# Substitutions in a nanobody against a plasmid stabilization system protein

The surface covered by this nanobody (a VHH) consisted of a helical face together with neighbouring loops and strands. It belonged to a plasmid stabilization system protein from Calycomorphotria hydatis, and it mixed charged side chains with hydrophobic ones.

Target sequence: MGRVRWTSAARQDLVDTLRYLAKENEQAARNFVNRLELKESIYTHQPDMGSFFPGLTDEIRYFVVSGYVVLYVTENDGIAIIRLVHGSRDIASLLS

Starting nanobody: QVQLQESGGGLVQAGGSLRLSCAASRSISEFNPMNWYRQPPGMQRELVATIFSDGDTGYADSVKGRFTISRDRARNTVYLQMNSLKPEDTGVYYCNAAKIYLGLGSKEDYWGQGTQVTVSS

Predicted starting complex, target first:
């Protein structure tokens, strides 16, 4: 029912994240994908469930997967994931 | 199979508080996520709050800042603390436990029978 769109930046973020996780533990990368897909399915159908990220515009919402922040915006029939970044980073600085 | 039993509903004046409980017949660690839904009179059931196995939570905009989902794994219970209640929060509240089978593209949902919450003005 709902659609998920990944921006090119977000797709690159995902590739980088999976490479990083797989270097140490292939199961960690697999677990990350499973957890991401689970939360993605929830937020795609109920975009309002994500909180607005502090310091960003009130259009950008987020959820967290394994310490990574998944930033998204609501679209007509789902969400667009715009970035995937480690929670220790200065996310507001990255998007400004 | 899991049985889910809600309790804690009732009649409350606007501005009041209620705490809903959802007791599960099996370990709640088997499910991801655990959810609260509500069905207002004459409306479709809507997701209100979710708690994931990693402890992360989500809330519908209409309840953010007023409702808090939590769990007690030792008691196999999920809670919904409802503060600053409004008449529009009136409805039947359902506990939901999900199992998502990602490799199969399928999902199992288990539902309680619901508990009525009525908020008077």
């Amino acid at each position: 029912m709902g659609r998920v769109r990944w921006t090119s930046a977000a797709r690159q973020d995902l590739v980088d994240t999976l490479r990083y996780l797989a270097k140490e533990n292939e199961q960690a990368a697999r677990n990350f994908v499973n957890r991401l897909e689970l939360k993605e399915s929830i937020y795609t159908h109920q975009p309002d469930m994500g909180s607005f990220f502090p310091g960003l515009t009130d259009e950008i919402r987020y959820f967290v997967v394994s310490g990574y922040v998944v930033l998204y915006v609501t679209e007509n029939d789902g969400i667009a994931i715009i970035r995937l970044v480690h929670g220790s980073r200065d996310i507001a600085s990255l998007l400004s | 199979q899991v049985q889910l039993q809600e309790s804690g509903g009732g009649l409350v004046q606007a501005g009041g508080s209620l705490r809903l409980s959802c007791a599960a017949s099996r370990s709640i660690s088997e499910f991801n996520p655990m959810n609260w839904y509500r069905q207002p009179p004459g409306m479709q059931r809507e997701l209100v709050a979710t708690i994931f196995s990693d402890g992360d939570t989500g809330y519908a905009d209409s309840v953010k800042g007023r409702f808090t989902i939590s769990r007690d794994r030792a008691r196999n219970t999920v809670y919904l603390q409802m503060n600053s209640l409004k008449p529009e929060d009136t409805g039947v509240y359902y506990c939901n436990a999900a199992k998502i089978y990602l490799g199969l593209g399928s999902k199992e949902d288990y539902w309680g029978q619901g508990t009525q919450v009525t908020v008077s003005s």

Residues are numbered sequentially along each chain, without an antibody numbering scheme. All structures and changes in binding were predicted by computation, and none was checked by measurement. Each design was made from the best one so far, called the working design, and compared with it.

## Phe52 to Ser

The nanobody's Phe52, in CDR2, packed against the target's Leu38, Lys39, Ile42 and Tyr43. Applied to this binder, Phe52 to Ser was predicted to be strongly detrimental to binding. No reliable pose emerged, and the starting nanobody remained the working design. A small polar serine probably could not cover the hydrophobic patch that the ring had buried.

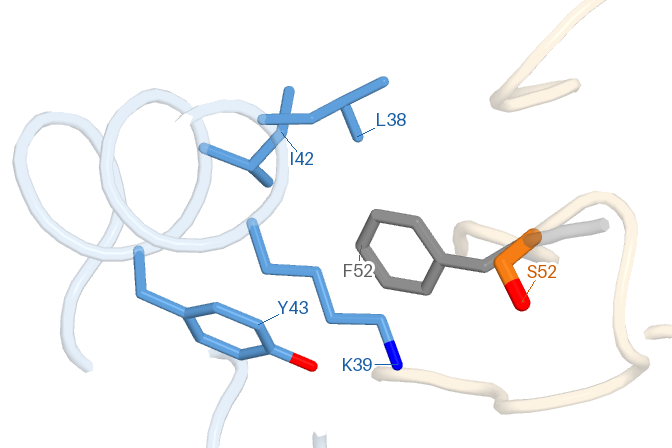
Phe52 to Ser, laid onto the earlier pose, with the old side chain in gray, the new one in orange and target Leu38, Lys39, Ile42 and Tyr43 in blue. Each close-up shows one of several predicted models, with close polar atoms joined by dashes; the text goes by what most predictions agree on, which may be fewer bonds.

## Pro33 to Tyr

Pro33, in CDR1, only grazed the target's Leu38 and Ile42. Consider its replacement by Tyr, which greatly worsened predicted binding. The complex could not be modelled with confidence, and the substitution was dropped. The large ring may have lacked room, or the loop may have needed proline's rigid backbone.

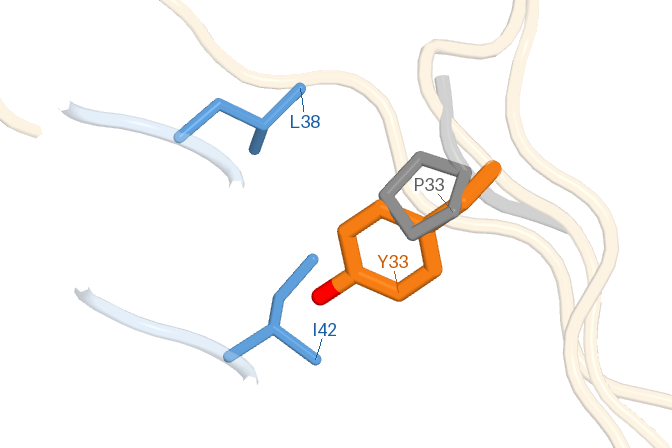
Pro33 to Tyr beside target Leu38 and Ile42.

## Asp56 to Asn and Tyr59 to Phe

In CDR2, Asp56 formed a salt bridge with the target's Lys39, while Tyr59 brushed its Asp48 and Met49. According to the structural model, changing them to Asn and Phe decreased binding, so neither was kept.

Asn56 lay only loosely against target Lys39 and Val64, Phe59 kept the same faint contacts, and the binder's Thr50 stopped packing on target Met49. Losing the salt bridge was a plausible cause, although the paired substitutions could not be separated.

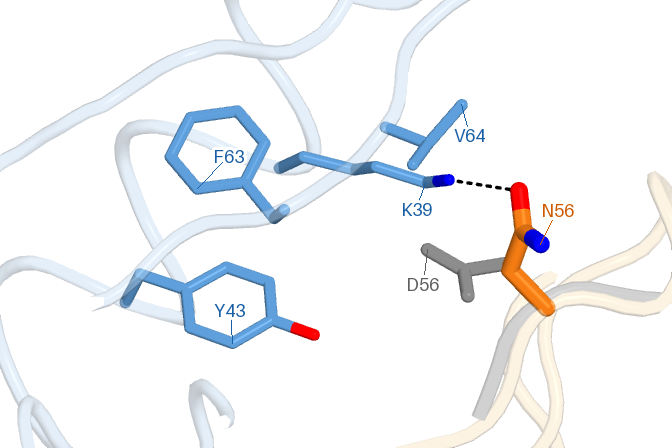
Asp56 to Asn with target Lys39, Tyr43, Phe63 and Val64.

## Asn32 to Val

Asn32, in CDR1, rested against the target's Leu38. Applied to the starting nanobody, Asn32 to Val was predicted to harm binding severely. It gave no dependable pose and was discarded. Valine might seem a natural partner for leucine, but its branching close to the backbone may have suited this loop poorly.

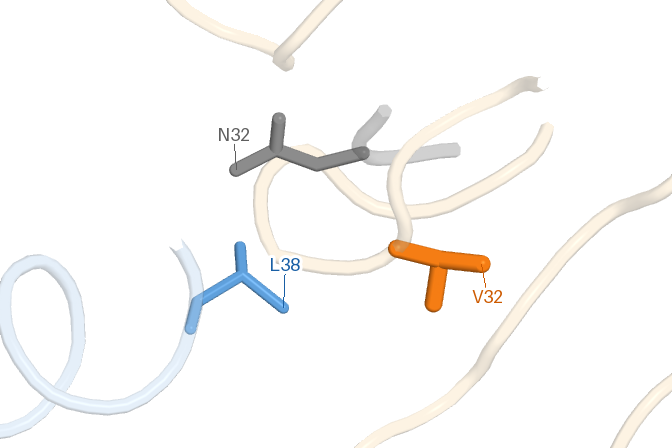
Asn32 to Val next to target Leu38.

## Thr50 to Asn

Thr50, in CDR2, packed on the target's Met49. Consider Asn at this position, which left predicted binding about the same. The new side chain lightly touched target Ile42 and Met49, and the framework's Asp61 no longer packed on target Asp48. Another modest polar residue was apparently tolerable here, but the working design stayed as it was.

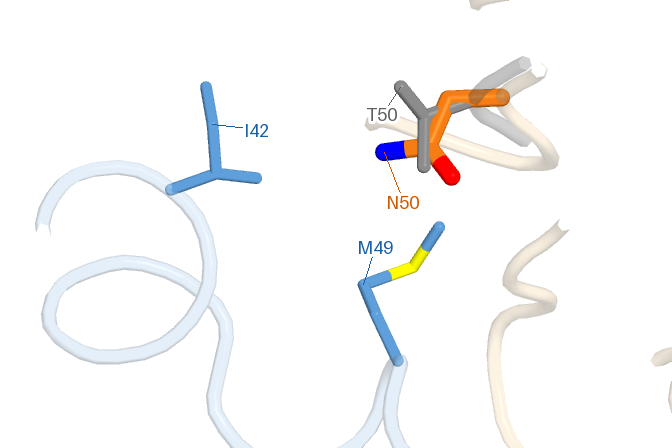
Thr50 to Asn near target Ile42 and Met49.

## Thr50 to Ala and Leu102 to His

Thr50 lay against the target's Met49, and Leu102, in CDR3, against its Asn34 and Glu37. According to the model, substituting Ala and His respectively decreased binding. The pose was uncertain, and the pair was rejected. Alanine offers less packing surface and histidine is more polar than leucine, so either could have been responsible.

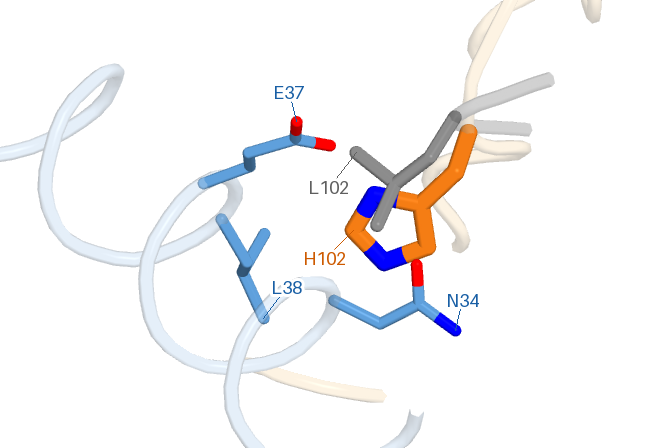
Leu102 to His with target Asn34, Glu37 and Leu38.

## Phe52 to Asp and Tyr59 to Phe

Phe52 covered the target's Leu38, Lys39, Ile42 and Tyr43, while Tyr59 skimmed its Asp48 and Met49. Applied together, Phe52 to Asp and Tyr59 to Phe were predicted to be highly detrimental. No credible pose was found, and neither was retained. Given the serine result, loss of the ring at position 52 was the likelier cause, since burying a carboxylate against hydrocarbon is costly even with a lysine nearby.

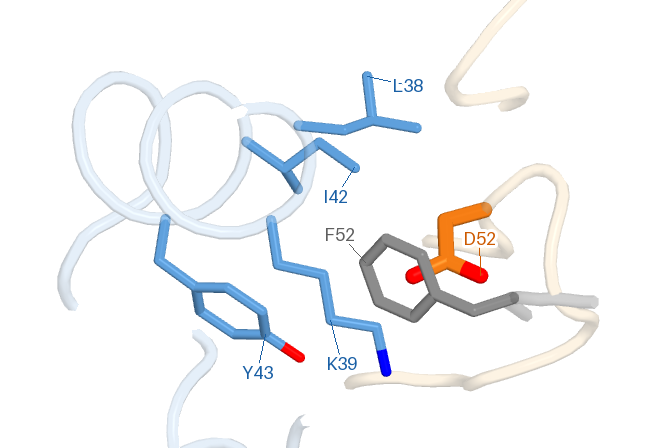
Phe52 to Asp facing target Leu38, Lys39, Ile42 and Tyr43.

## Asp54 to Glu and Leu102 to Tyr

Asp54, in CDR2, made a salt bridge with the target's Lys39, and Leu102 packed on its Asn34 and Glu37. Consider the change to Glu54 and Tyr102, which improved predicted binding. This became the working design.

Glu54 kept the salt bridge, packed on target Arg35 and hydrogen-bonded to both the backbone and side chain of target Ser66. Tyr102 packed on target Asn34 alone, and the framework's Leu47 exchanged packing on target Gln46 for a backbone hydrogen bond. Glutamate's extra methylene probably brought more partners within reach, though this design could not apportion the credit between the substitutions.

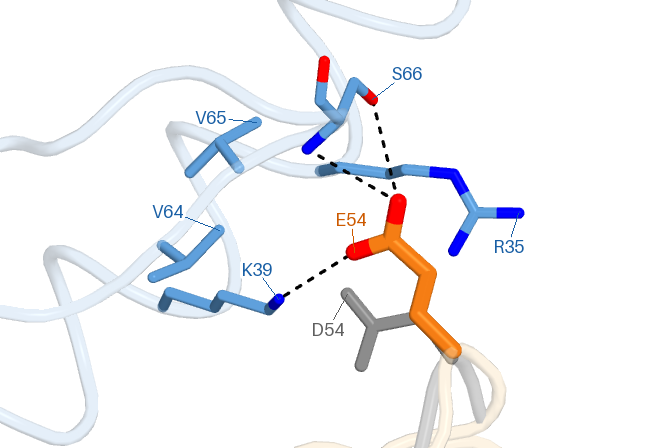
Asp54 to Glu with target Arg35, Lys39, Val64, Val65 and Ser66.

## Glu54 to Met

Glu54 now engaged the target's Arg35, Lys39 and Ser66. According to the model, Glu54 to Met sharply decreased binding. The pose became unreliable, and glutamate was kept. Methionine has similar length but no charge and little capacity for hydrogen bonding, which suggested that reach alone was not enough.

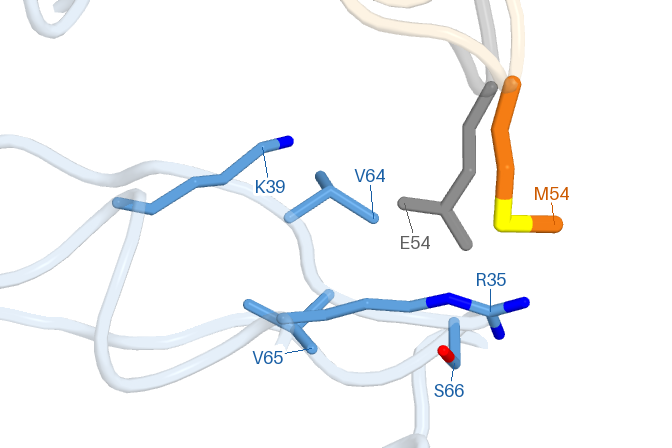
Glu54 to Met with target Arg35, Lys39, Val64, Val65 and Ser66.

## Gly58 to Leu

Gly58, in CDR2, made only glancing contact with the target's Tyr43 and Met49. Applied to the working design, Gly58 to Leu was predicted to be very damaging to binding. It yielded no trustworthy pose and was set aside. There may have been no space for a leucine, or the backbone may have relied on glycine's flexibility.

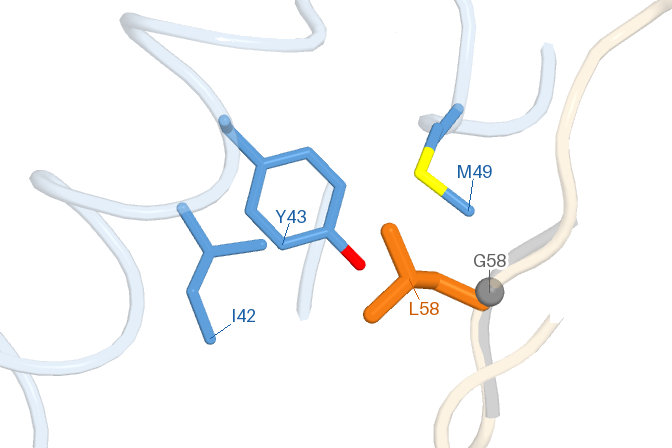
Gly58 to Leu near target Ile42, Tyr43 and Met49.

## Tyr59 to Val and Ile100 to Pro

Tyr59 lay at the margin of the target's Asp48 and Met49, and Ile100, in CDR3, packed on its Leu38. Consider Val59 with Pro100, which left predicted binding essentially unchanged. The pair was not adopted.

Val59 kept the light contacts, Pro100 had no consistent contact with the target, and the binder's Leu47 packed on target Gln46 again. Neither original side chain seemed essential, unless opposing effects had cancelled.

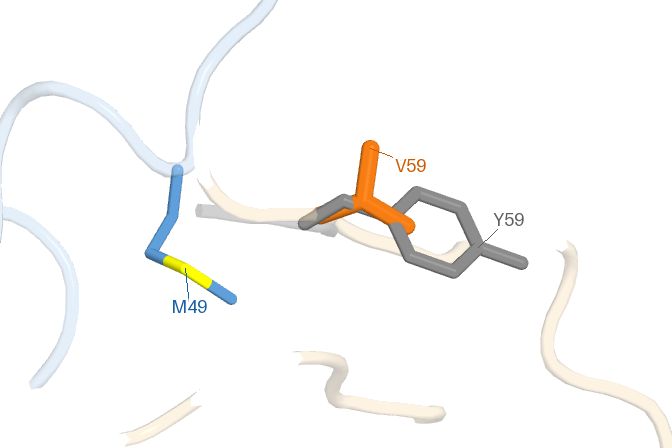
Tyr59 to Val beside target Met49.

## Asn32 to Val, with Glu54 and Tyr102 present

Asn32 still packed on the target's Leu38 in the updated working design. According to the model, Val here again greatly decreased binding, and it was rejected. This time a pose was obtained, with Val32 also packing on target Leu38, while the binder's Leu47 traded its hydrogen bond to target Gln46 for packing. These contacts did not explain so large a loss, and an effect on loop shape remained a possibility.

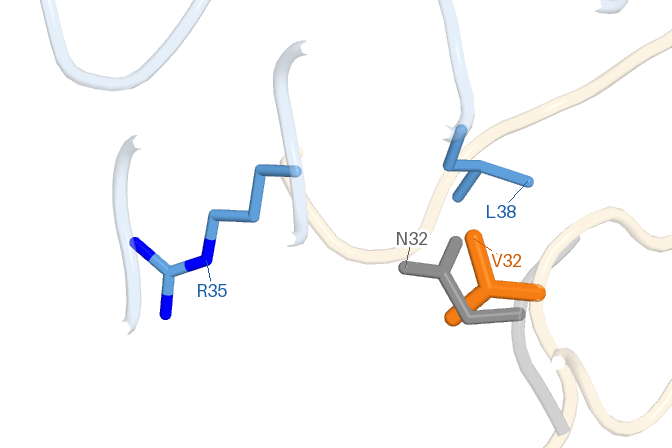
Asn32 to Val with target Arg35 and Leu38.

## Tyr59 to Lys

Tyr59 had only slight contact with the target's Asp48 and Met49. Applied on its own, Tyr59 to Lys was predicted to be beneficial for binding, and it entered the working design.

The backbone of Lys59 formed a hydrogen bond with the backbone of target Met49. Lysine may have let the main chain settle closer, something not seen with Phe or Val. Its charge might also have suited the nearby target Asp48, but no salt bridge appeared.

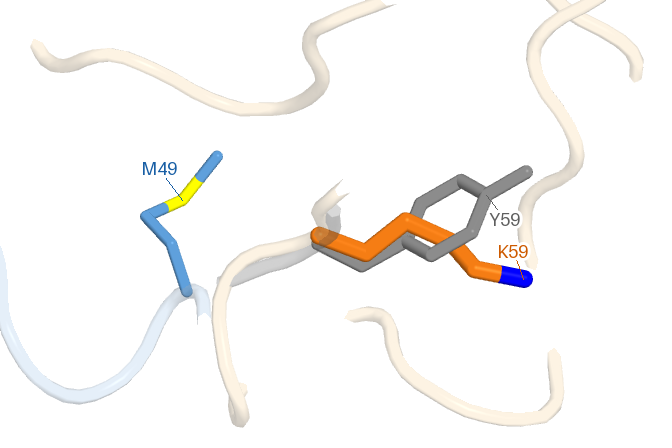
Tyr59 to Lys beside target Met49.

## Pro33 to Ala and Lys59 to Tyr

By this stage Pro33 packed on the target's Leu38 and Ile42, and Lys59 held its backbone hydrogen bond to target Met49. Consider Ala33 with a return to Tyr59, which markedly worsened predicted binding. Both were discarded.

Ala33 made no lasting contact, and Tyr59 merely brushed target Asp48 and Met49. The binder's Glu54 lost its packing on target Arg35 and its hydrogen bond to the target Ser66 side chain, and the binder's Asp56 stopped packing on target Val64. The reversion undid an earlier gain, but the size of the loss suggested that proline also mattered.

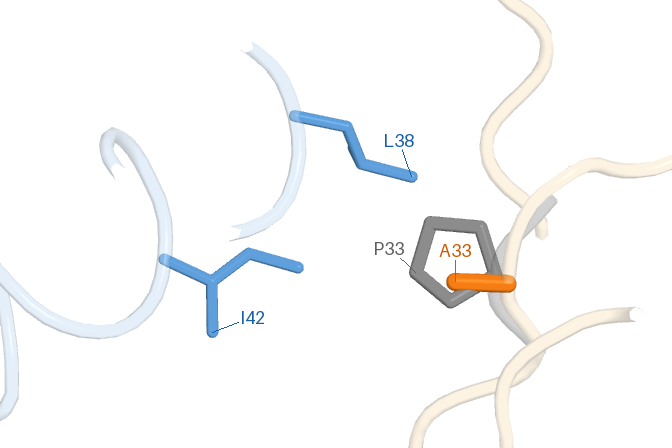
Pro33 to Ala near target Leu38 and Ile42.

## Phe52 to Tyr

Phe52 still sat on the target's Leu38, Lys39, Ile42 and Tyr43. According to the model, adding a hydroxyl to make Tyr substantially decreased binding, so phenylalanine stayed.

Tyr52 hydrogen-bonded to target Tyr43 and packed on target Lys39, Ile42 and Tyr43, but no longer on Leu38. The binder's Thr50 and Asp56 also lost their packing on target Met49 and Val64, respectively. Accommodating the hydroxyl probably displaced the ring, at a cost the new hydrogen bond could not repay.

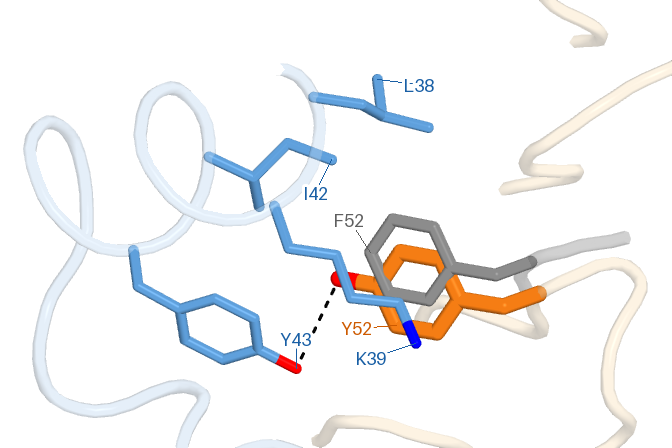
Phe52 to Tyr with target Leu38, Lys39, Ile42 and Tyr43.

## Ser53 to Asp

Ser53, in CDR2, had no stable contact with the target. Applied to this binder, Ser53 to Asp was predicted to strengthen binding, and it was carried forward.

Asp53 packed on the target's Arg35 and formed a salt bridge with it, while the binder's Glu54 gained packing on target Ser66. The likely benefit was that an idle position now supplied a negative charge to a positive patch.

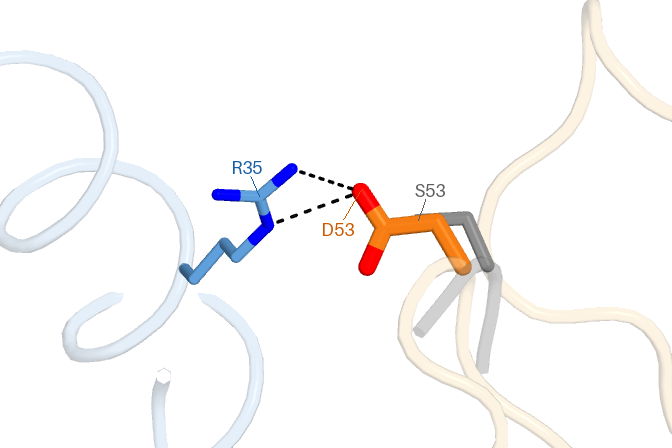
Ser53 to Asp next to target Arg35.

## Thr50 to Tyr and Lys59 to Arg

Both binder residues met the target's Met49, Thr50 by packing and Lys59 through the backbone. Consider Tyr50 with Arg59, which made predicted binding far worse. The working design was unchanged.

The pose shifted. Tyr50 packed on target Lys39, Ile42, Tyr43 and Met49 and hydrogen-bonded to Tyr43, while Arg59 lost the backbone bond. The binder's Pro33 left target Leu38 and Ile42, and its Phe52 left target Tyr43. New contacts, including Phe52 with target Arg35 and Tyr102 with target Leu38, did not compensate. The bulky Tyr50 may have intruded on the patch occupied by Phe52, although Arg59 could have shared the blame.

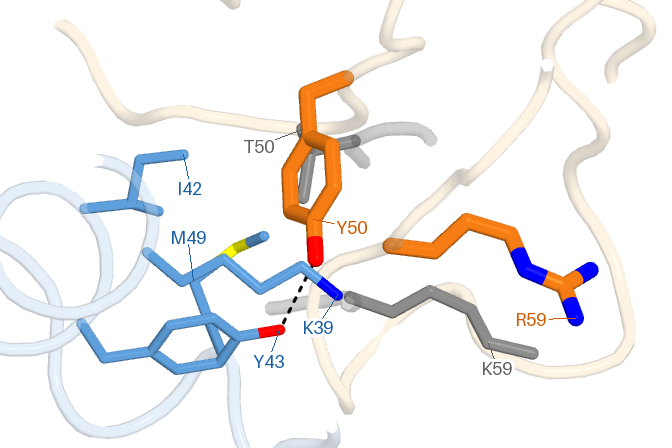
Thr50 to Tyr and Lys59 to Arg with target Lys39, Ile42, Tyr43 and Met49.

## Glu54 to Asp

Glu54 by now formed salt bridges with the target's Arg35 and Lys39, packed on its Arg35 and Ser66, and hydrogen-bonded to Ser66. According to the model, shortening it to Asp greatly decreased binding, so glutamate was retained.

Asp54 kept the salt bridge to target Lys39 and the bond to the target Ser66 backbone, but lost the Arg35 salt bridge and the Ser66 side-chain bond. The binder's Asp53 also stopped packing on target Arg35, and a new hydrogen bond from its Asp56 to the target Val64 backbone did not make up the difference. With charge unchanged, this substitution pointed to the importance of length.

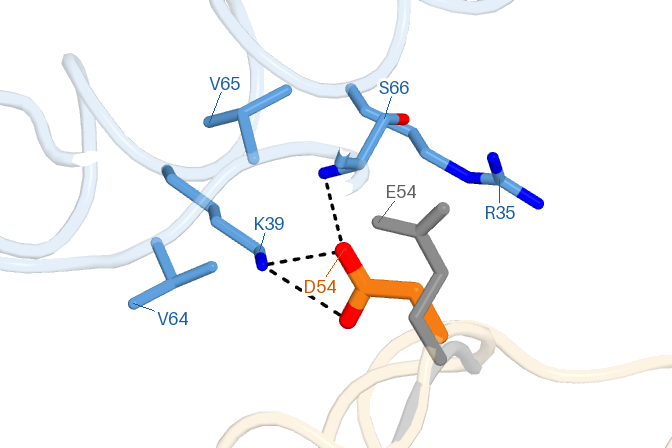
Glu54 to Asp with target Arg35, Lys39, Val64, Val65 and Ser66.

## The resulting nanobody

The best design carried Ser53 to Asp, Asp54 to Glu, Tyr59 to Lys and Leu102 to Tyr. Its interface was modelled with confidence, and it was predicted to bind far better than the starting nanobody.

Final sequence: QVQLQESGGGLVQAGGSLRLSCAASRSISEFNPMNWYRQPPGMQRELVATIFDEGDTGKADSVKGRFTISRDRARNTVYLQMNSLKPEDTGVYYCNAAKIYYGLGSKEDYWGQGTQVTVSS

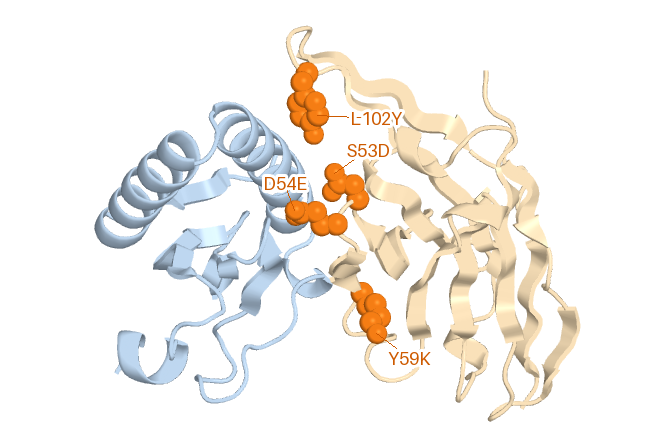
The whole final complex, with the target in pale blue, the binder in pale orange and the side chains that differ from the start as orange spheres.

## What this target wants from a binder

The predictions favored an interface centred on CDR2. The target's Leu38, Lys39, Ile42 and Tyr43 were best covered by the binder's Phe52, with Pro33 alongside. The target's Arg35 and Lys39 favored acidic partners: Asp53, Asp56 and especially Glu54, which had both the charge and the length to engage them and target Ser66.

Near target Met49, the predictions favored a modest side chain at binder position 50, and Lys59 with its backbone hydrogen bond. The framework's Leu47, Asp61 and Lys64 met the target's Gln46 to Gly50 stretch and Arg61, but were never varied. In CDR3, Ile100 appeared replaceable, and Tyr102 contacted target Asn34 without its own contribution being isolated.

The predictions argued against replacing the binder's Phe52, even with Tyr, and against shortening or neutralizing Glu54. They also disfavored Val at 32, replacement of Pro33, and bulk at 58 and probably 50. Added contacts tended to help when they left the existing hydrophobic packing in place.